# Editing a minibinder against an ascorbate-specific EIIA component

The target is the EIIA component of an ascorbate-specific phosphotransferase system (PTS) from Entomoplasmatales. Its site combines a largely hydrophobic helical surface with neighboring strands and loops, one of them acidic.

Target sequence: MQIFKEELIQFNKKATDWKNAIKIASKPLLKNGYINENFVPNLISETKRLGPYYILAPNLALGHISPDGSCLKEGLSLLFLEQVVPFKNDGTGDVKFLFILSTTDQDSHLNLLKELALAFGNSDFYKEFYNVKNYADIKKLVEKHLKVKK

The 75-residue minibinder meets this site with helices 1 and 3.

Starting sequence: GLQEVELVFKLIEIVLDGIPRDESRDLRRELRRLRREARRNADDEAVLRRLPARAFDLLDEVADAYFEYRRRARQ

All structures and outcomes here are computed predictions of the interface, with no laboratory measurement behind them. Each mutant is made from and compared with the reference, the best design so far.

## R74→L

What happens when leucine replaces the binder's R74, at the end of helix 3?

Result: Computed binding goes down. Arginine forms a salt bridge with target D107, whereas uncharged leucine finds no stable partner, which probably explains the loss.

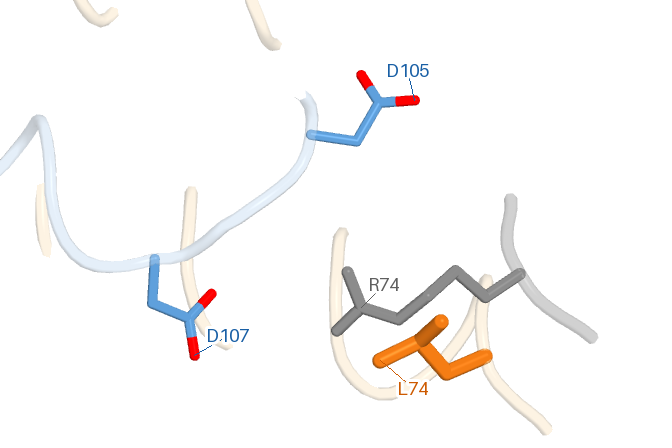
R74→L near target D105 and D107, with the old side chain gray, the new one orange and target residues blue. The close-ups each come from a single predicted structure, whose polar contacts are dashed; the discussion ignores those that don't recur across predictions.

## E4→R

How does reversing a charge early in helix 1, with E4→R, affect the binder?

Result: The edit is predicted to be deleterious. Glutamate rests against target G121, S123 and Y126. Arginine hydrogen-bonds to the G121 backbone but leaves S123 and Y126, and binder V8 loses target A117. The longer side chain seems to fit less well.

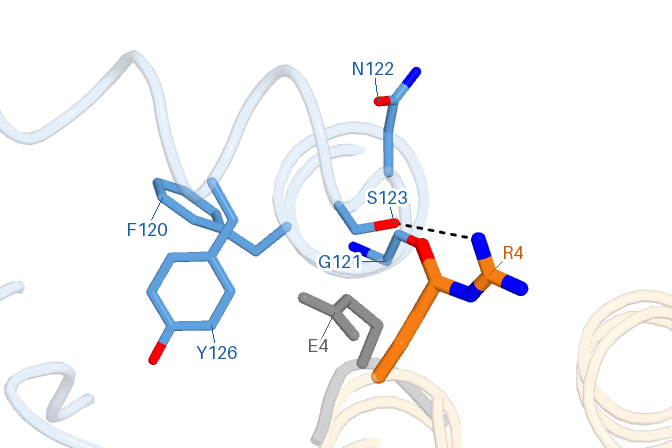
E4→R beside target G121, S123 and Y126.

## D60→Y

What follows from D60→Y, midway along the binder's helix 3?

Result: This mutant is a poorer predicted binder. Aspartate forms a salt bridge with target K114, which neutral tyrosine cannot reproduce. That is a plausible cause, although the mutant's placement is too uncertain to interpret.

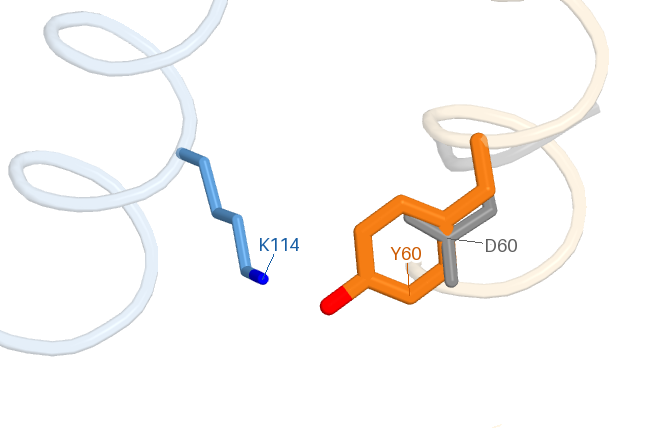
D60→Y with target K114.

## E4→D

Does shortening a binder side chain with E4→D matter?

Result: The edit is predicted to diminish binding. Aspartate keeps the charge but may lack glutamate's reach toward target G121, S123 and Y126. No reliable structure emerges to confirm this.

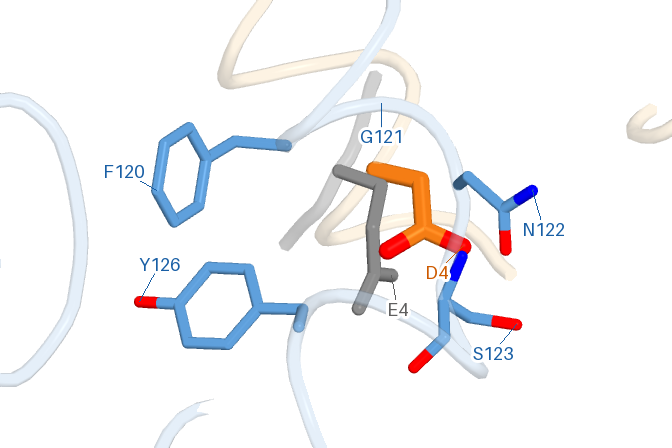
E4→D near target G121, S123 and Y126.

## I14→Q

How does the binder respond to I14→Q in helix 1?

Result: The edit is predicted to be harmful. Isoleucine lies against target H64 and L113, where a polar amide may be costly to bury. Where glutamine would sit remains uncertain.

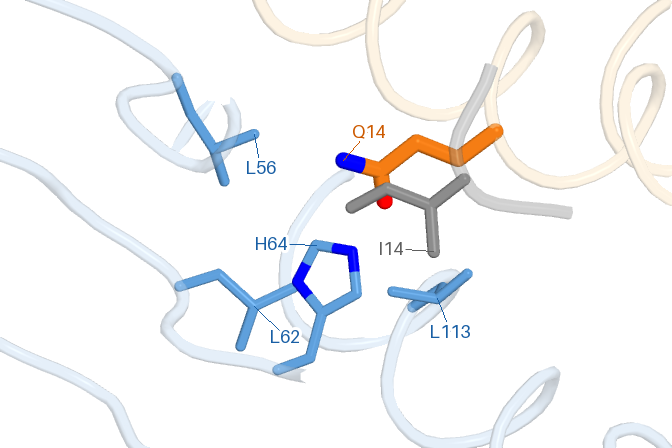
I14→Q among target L56, L62, H64 and L113.

## L59→I

What does moving a side-chain branch with L59→I do in the binder's helix 3?

Result: Computed binding goes up, and this mutant becomes the reference. Leucine leans on target K114, while isoleucine only grazes L110. Binder I14, F56 and F67 gain target L62, K114 and S108, respectively, while binder V8, F56 and Y66 lose A117, L118 and H109. The benefit may come from this broader resettling, as no single contact explains it.

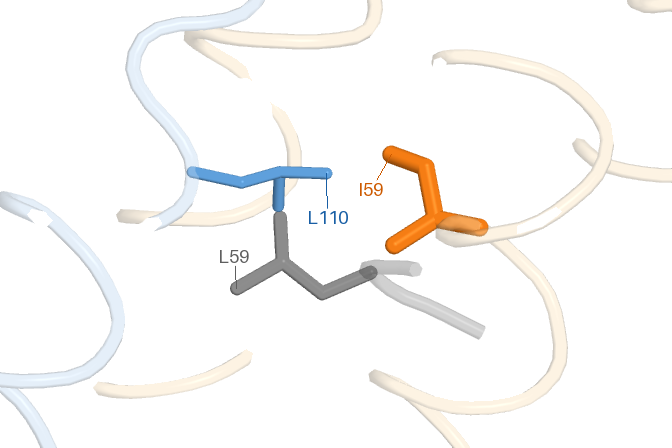
L59→I near target L110, with the old binder overlaid on the new pose.

## F67→L

What is the effect of F67→L, farther along the same helix?

Result: The edit is predicted to be beneficial and is carried forward. Phenylalanine lies along target Q106, D107 and S108, whereas leucine meets D107 and L110. Binder V8, F56 and I59 pick up target A117, L118 and K114, respectively, though binder L11 loses target L56 and binder F56 loses K114. The smaller side chain may let the helix settle more comfortably.

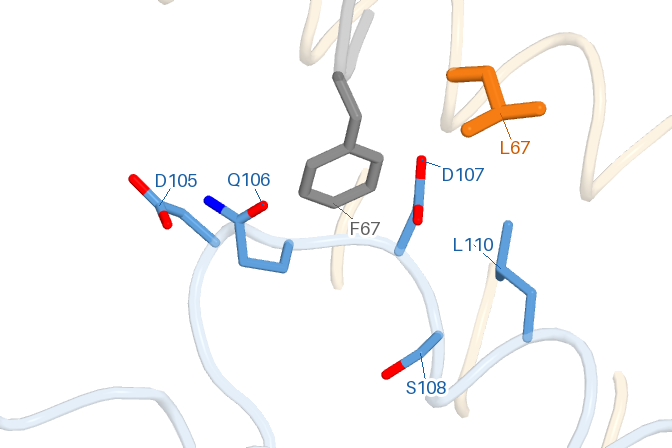
F67→L beside target Q106, D107, S108 and L110.

## Y66→H

How does exchanging rings with Y66→H in helix 3 affect the binder?

Result: Computed binding drops sharply. Tyrosine hydrogen-bonds to the backbone of target Q106 and nestles against D107, H109 and L110. Histidine merely brushes D107 and H109, apparently too short to span this patch. Binder Q3 also loses packing against target Y126.

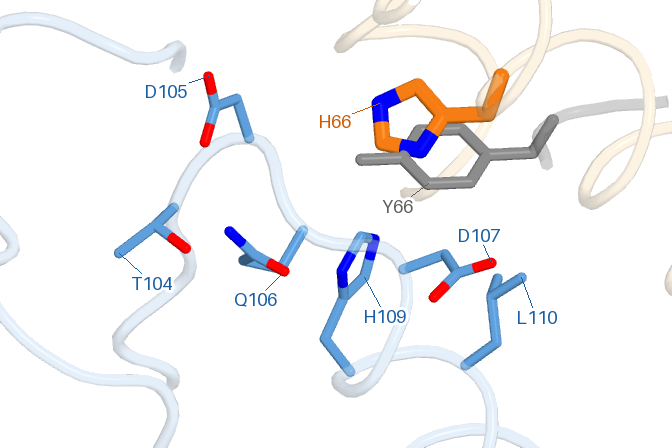
Y66→H with target Q106, D107, H109 and L110.

## I14→N

What happens with I14→N in the binder's helix 1?

Result: This mutant is a much poorer predicted binder. It cannot be placed reliably, so what replaces isoleucine's contacts with target H64 and L113 is unknown. Together with the glutamine mutant, it suggests a need for a nonpolar side chain.

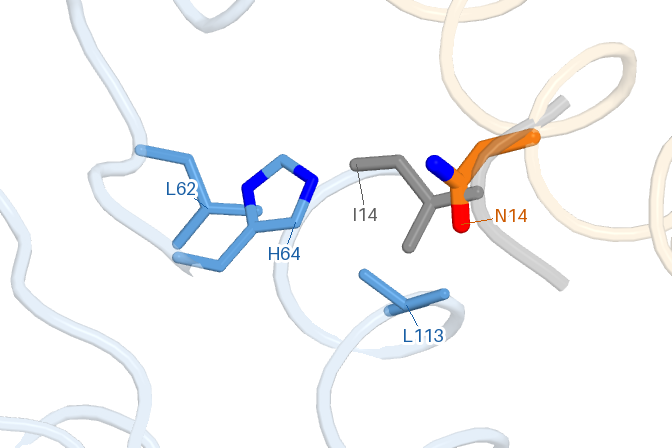
I14→N near target L62, H64 and L113.

## R74→F

What does an aromatic ring near the binder's C-terminus, from R74→F, do?

Result: The edit is predicted to be strongly deleterious. In this reference, arginine hydrogen-bonds to the backbone of target D105. Phenylalanine, like leucine earlier, makes no lasting contact, suggesting that hydrophobic groups here do not suit the acidic loop.

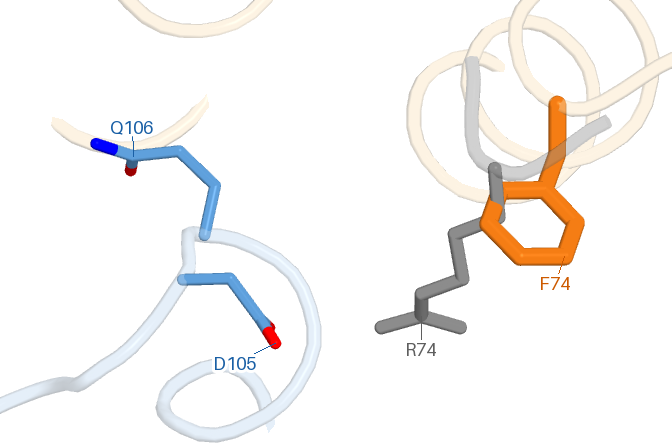
R74→F beside target D105 and Q106.

## P52→K

How does P52→K, early in helix 3, change the binder?

Result: The edit is predicted to boost binding and joins the reference. Proline has no persistent target contact, while lysine donates a hydrogen bond to the backbone of target G121. Binder Q3 gains target A57, and binder L11 regains target L56. Removing proline may also steady the helix.

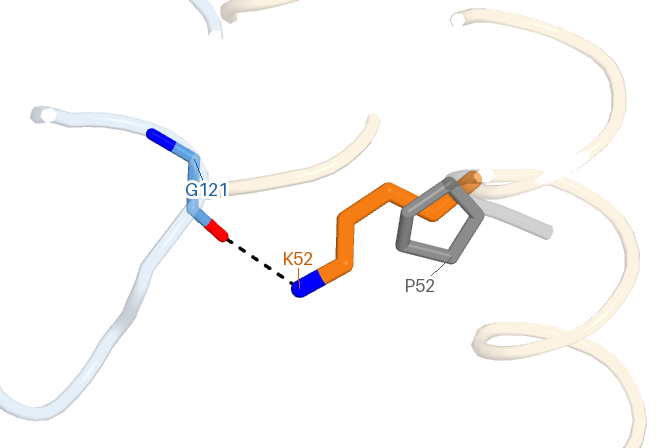
P52→K with target G121.

## Q3→N

Does a shorter amide at the start of the binder's helix 1, from Q3→N, make a difference?

Result: The edit is predicted to be neutral, so the reference stands. Glutamine touches target A57, P58 and Y126 and hydrogen-bonds to Y126. Asparagine keeps only P58, but a new hydrogen bond between binder E4 and target S123 may compensate.

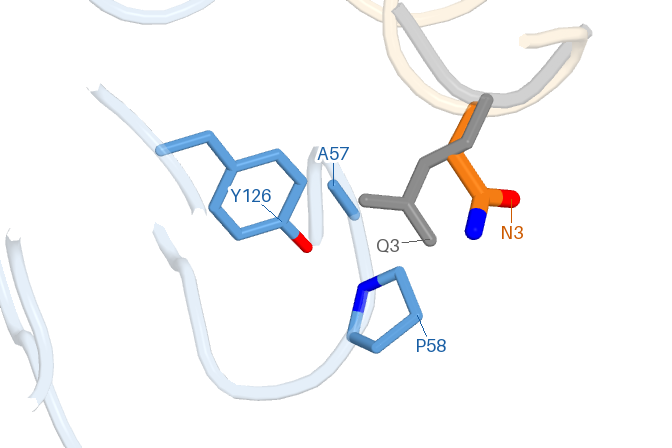
Q3→N near target A57, P58 and Y126.

## L7→R

What follows when L7→R puts a charge in the binder's helix 1?

Result: Computed binding falls steeply. Leucine sits against hydrophobic target L56 and F120. Arginine meets A57, F120 and Y126 and hydrogen-bonds to S123 and the F120 backbone, but gives up L56, while binder Q3 loses its packing against target A57, P58 and Y126. The new hydrogen bonds apparently cannot repay this disruption.

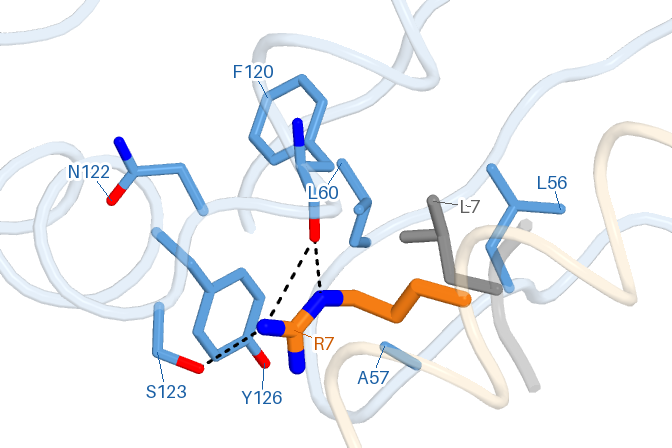
L7→R among target L56, A57, F120, S123 and Y126.

## Q3→M

How does the binder fare with the nonpolar substitution Q3→M?

Result: The edit is predicted to be harmless but brings no clear gain and is not kept. Methionine preserves the packing against target A57, P58 and Y126 without the hydrogen bond to Y126, suggesting that bond is dispensable.

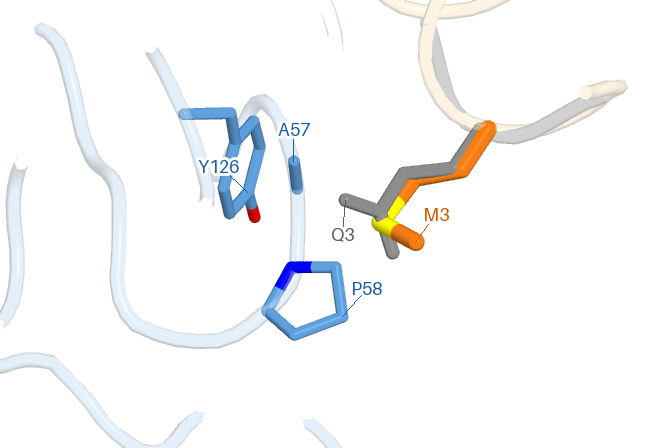
Q3→M beside target A57, P58 and Y126.

## L67→F

What happens when L67→F restores the binder's original residue?

Result: The reversal is predicted to be very harmful. Both side chains touch target D107 and L110, but binder A63 loses L110, perhaps because the ring holds the helix away. A restored salt bridge between binder R74 and target D107 does not offset the loss.

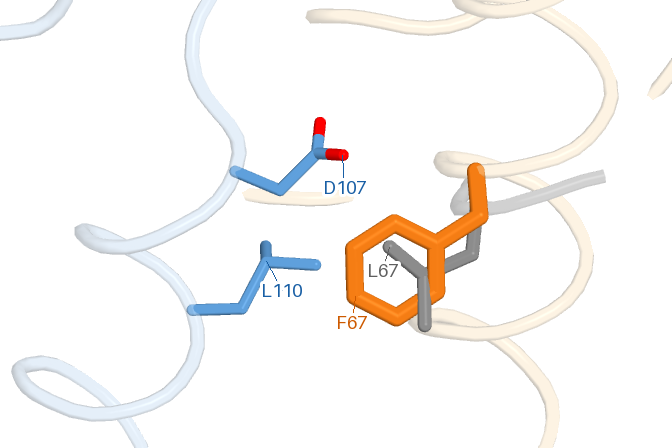
L67→F with target D107 and L110.

## F56→I

What does trading a ring for a branched chain, F56→I, do in the binder's helix 3?

Result: Computed binding stays about level, and the reference is unchanged. Isoleucine covers target A117 and L118 as phenylalanine does, and binder K52 adds packing against target G121. Aromaticity seems unnecessary here.

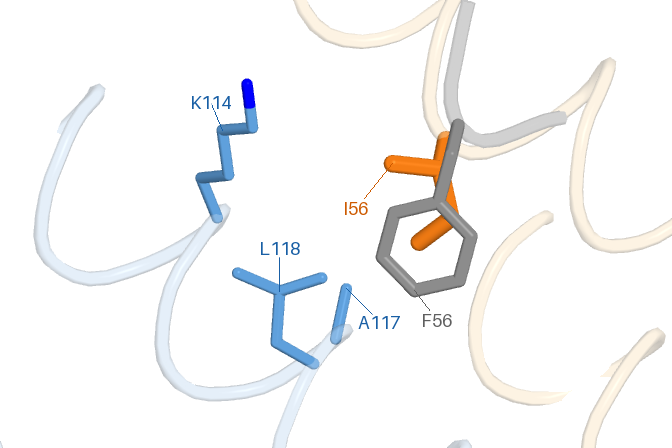
F56→I near target K114, A117 and L118.

## E4→K

How does E4→K in helix 1 affect the binder?

Result: This mutant is a poorer predicted binder. Lysine retains glutamate's contacts with target G121 and S123 and adds a hydrogen bond to S123. However, binder Q3 loses packing against target Y126, and binder K10 loses its hydrogen bond to the target L56 backbone. With arginine and aspartate also disfavored, both length and charge may matter.

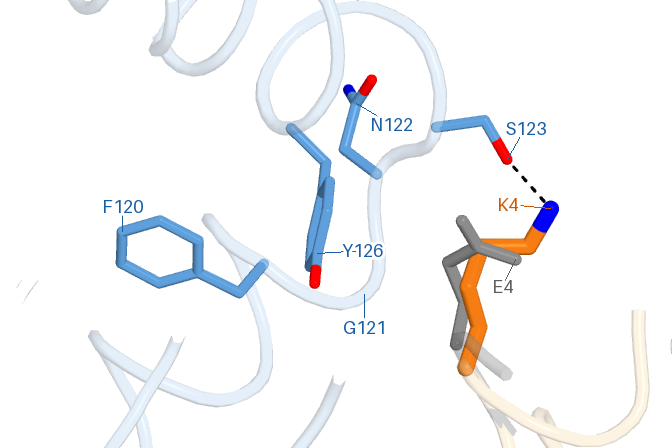
E4→K beside target G121, S123 and Y126.

## The final design and what this target wants

The best design carries L59→I, F67→L and P52→K. It is a far better predicted binder than the start, with a confidently modelled interface.

Final sequence: GLQEVELVFKLIEIVLDGIPRDESRDLRRELRRLRREARRNADDEAVLRRLKARAFDLIDEVADAYLEYRRRARQ

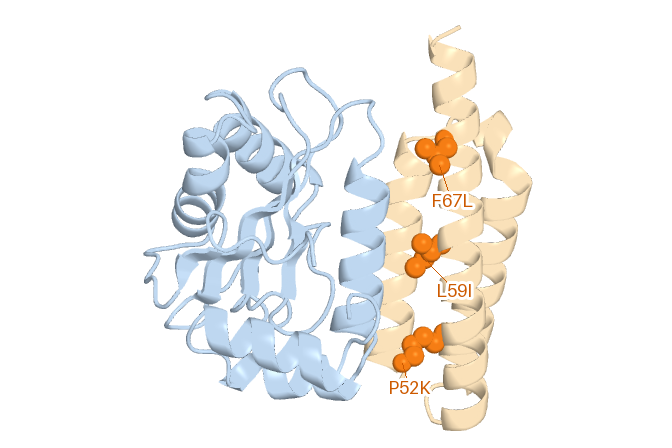
The final complex, with the target pale blue, the binder pale orange and the side chains changed by P52→K, L59→I and F67→L as orange spheres.

On binder helix 1, the predictions favor nonpolar L7 against target L56 and F120, nonpolar I14 against target H64 and L113, and glutamate at position 4 beside target G121 and S123. Binder V8, K10, L11 and V15 also line the interface but are untested.

On helix 3, they favor lysine at 52 reaching the target G121 backbone, isoleucine at 59 and aspartate at 60 beside target K114, and tyrosine at 66 with leucine at 67 over target D107 and L110. Binder R70, also untested, pairs with target D105. Arginine is preferred at 74, although it has no steady contact in the final model.

Binder position 3 tolerates asparagine or methionine, and 56 tolerates isoleucine. The predictions disfavor arginine at 7, polar amides at 14, tyrosine at 60, histidine at 66, phenylalanine at 67 and hydrophobic residues at 74. They also caution against adding a hydrogen bond or salt bridge at the expense of existing packing.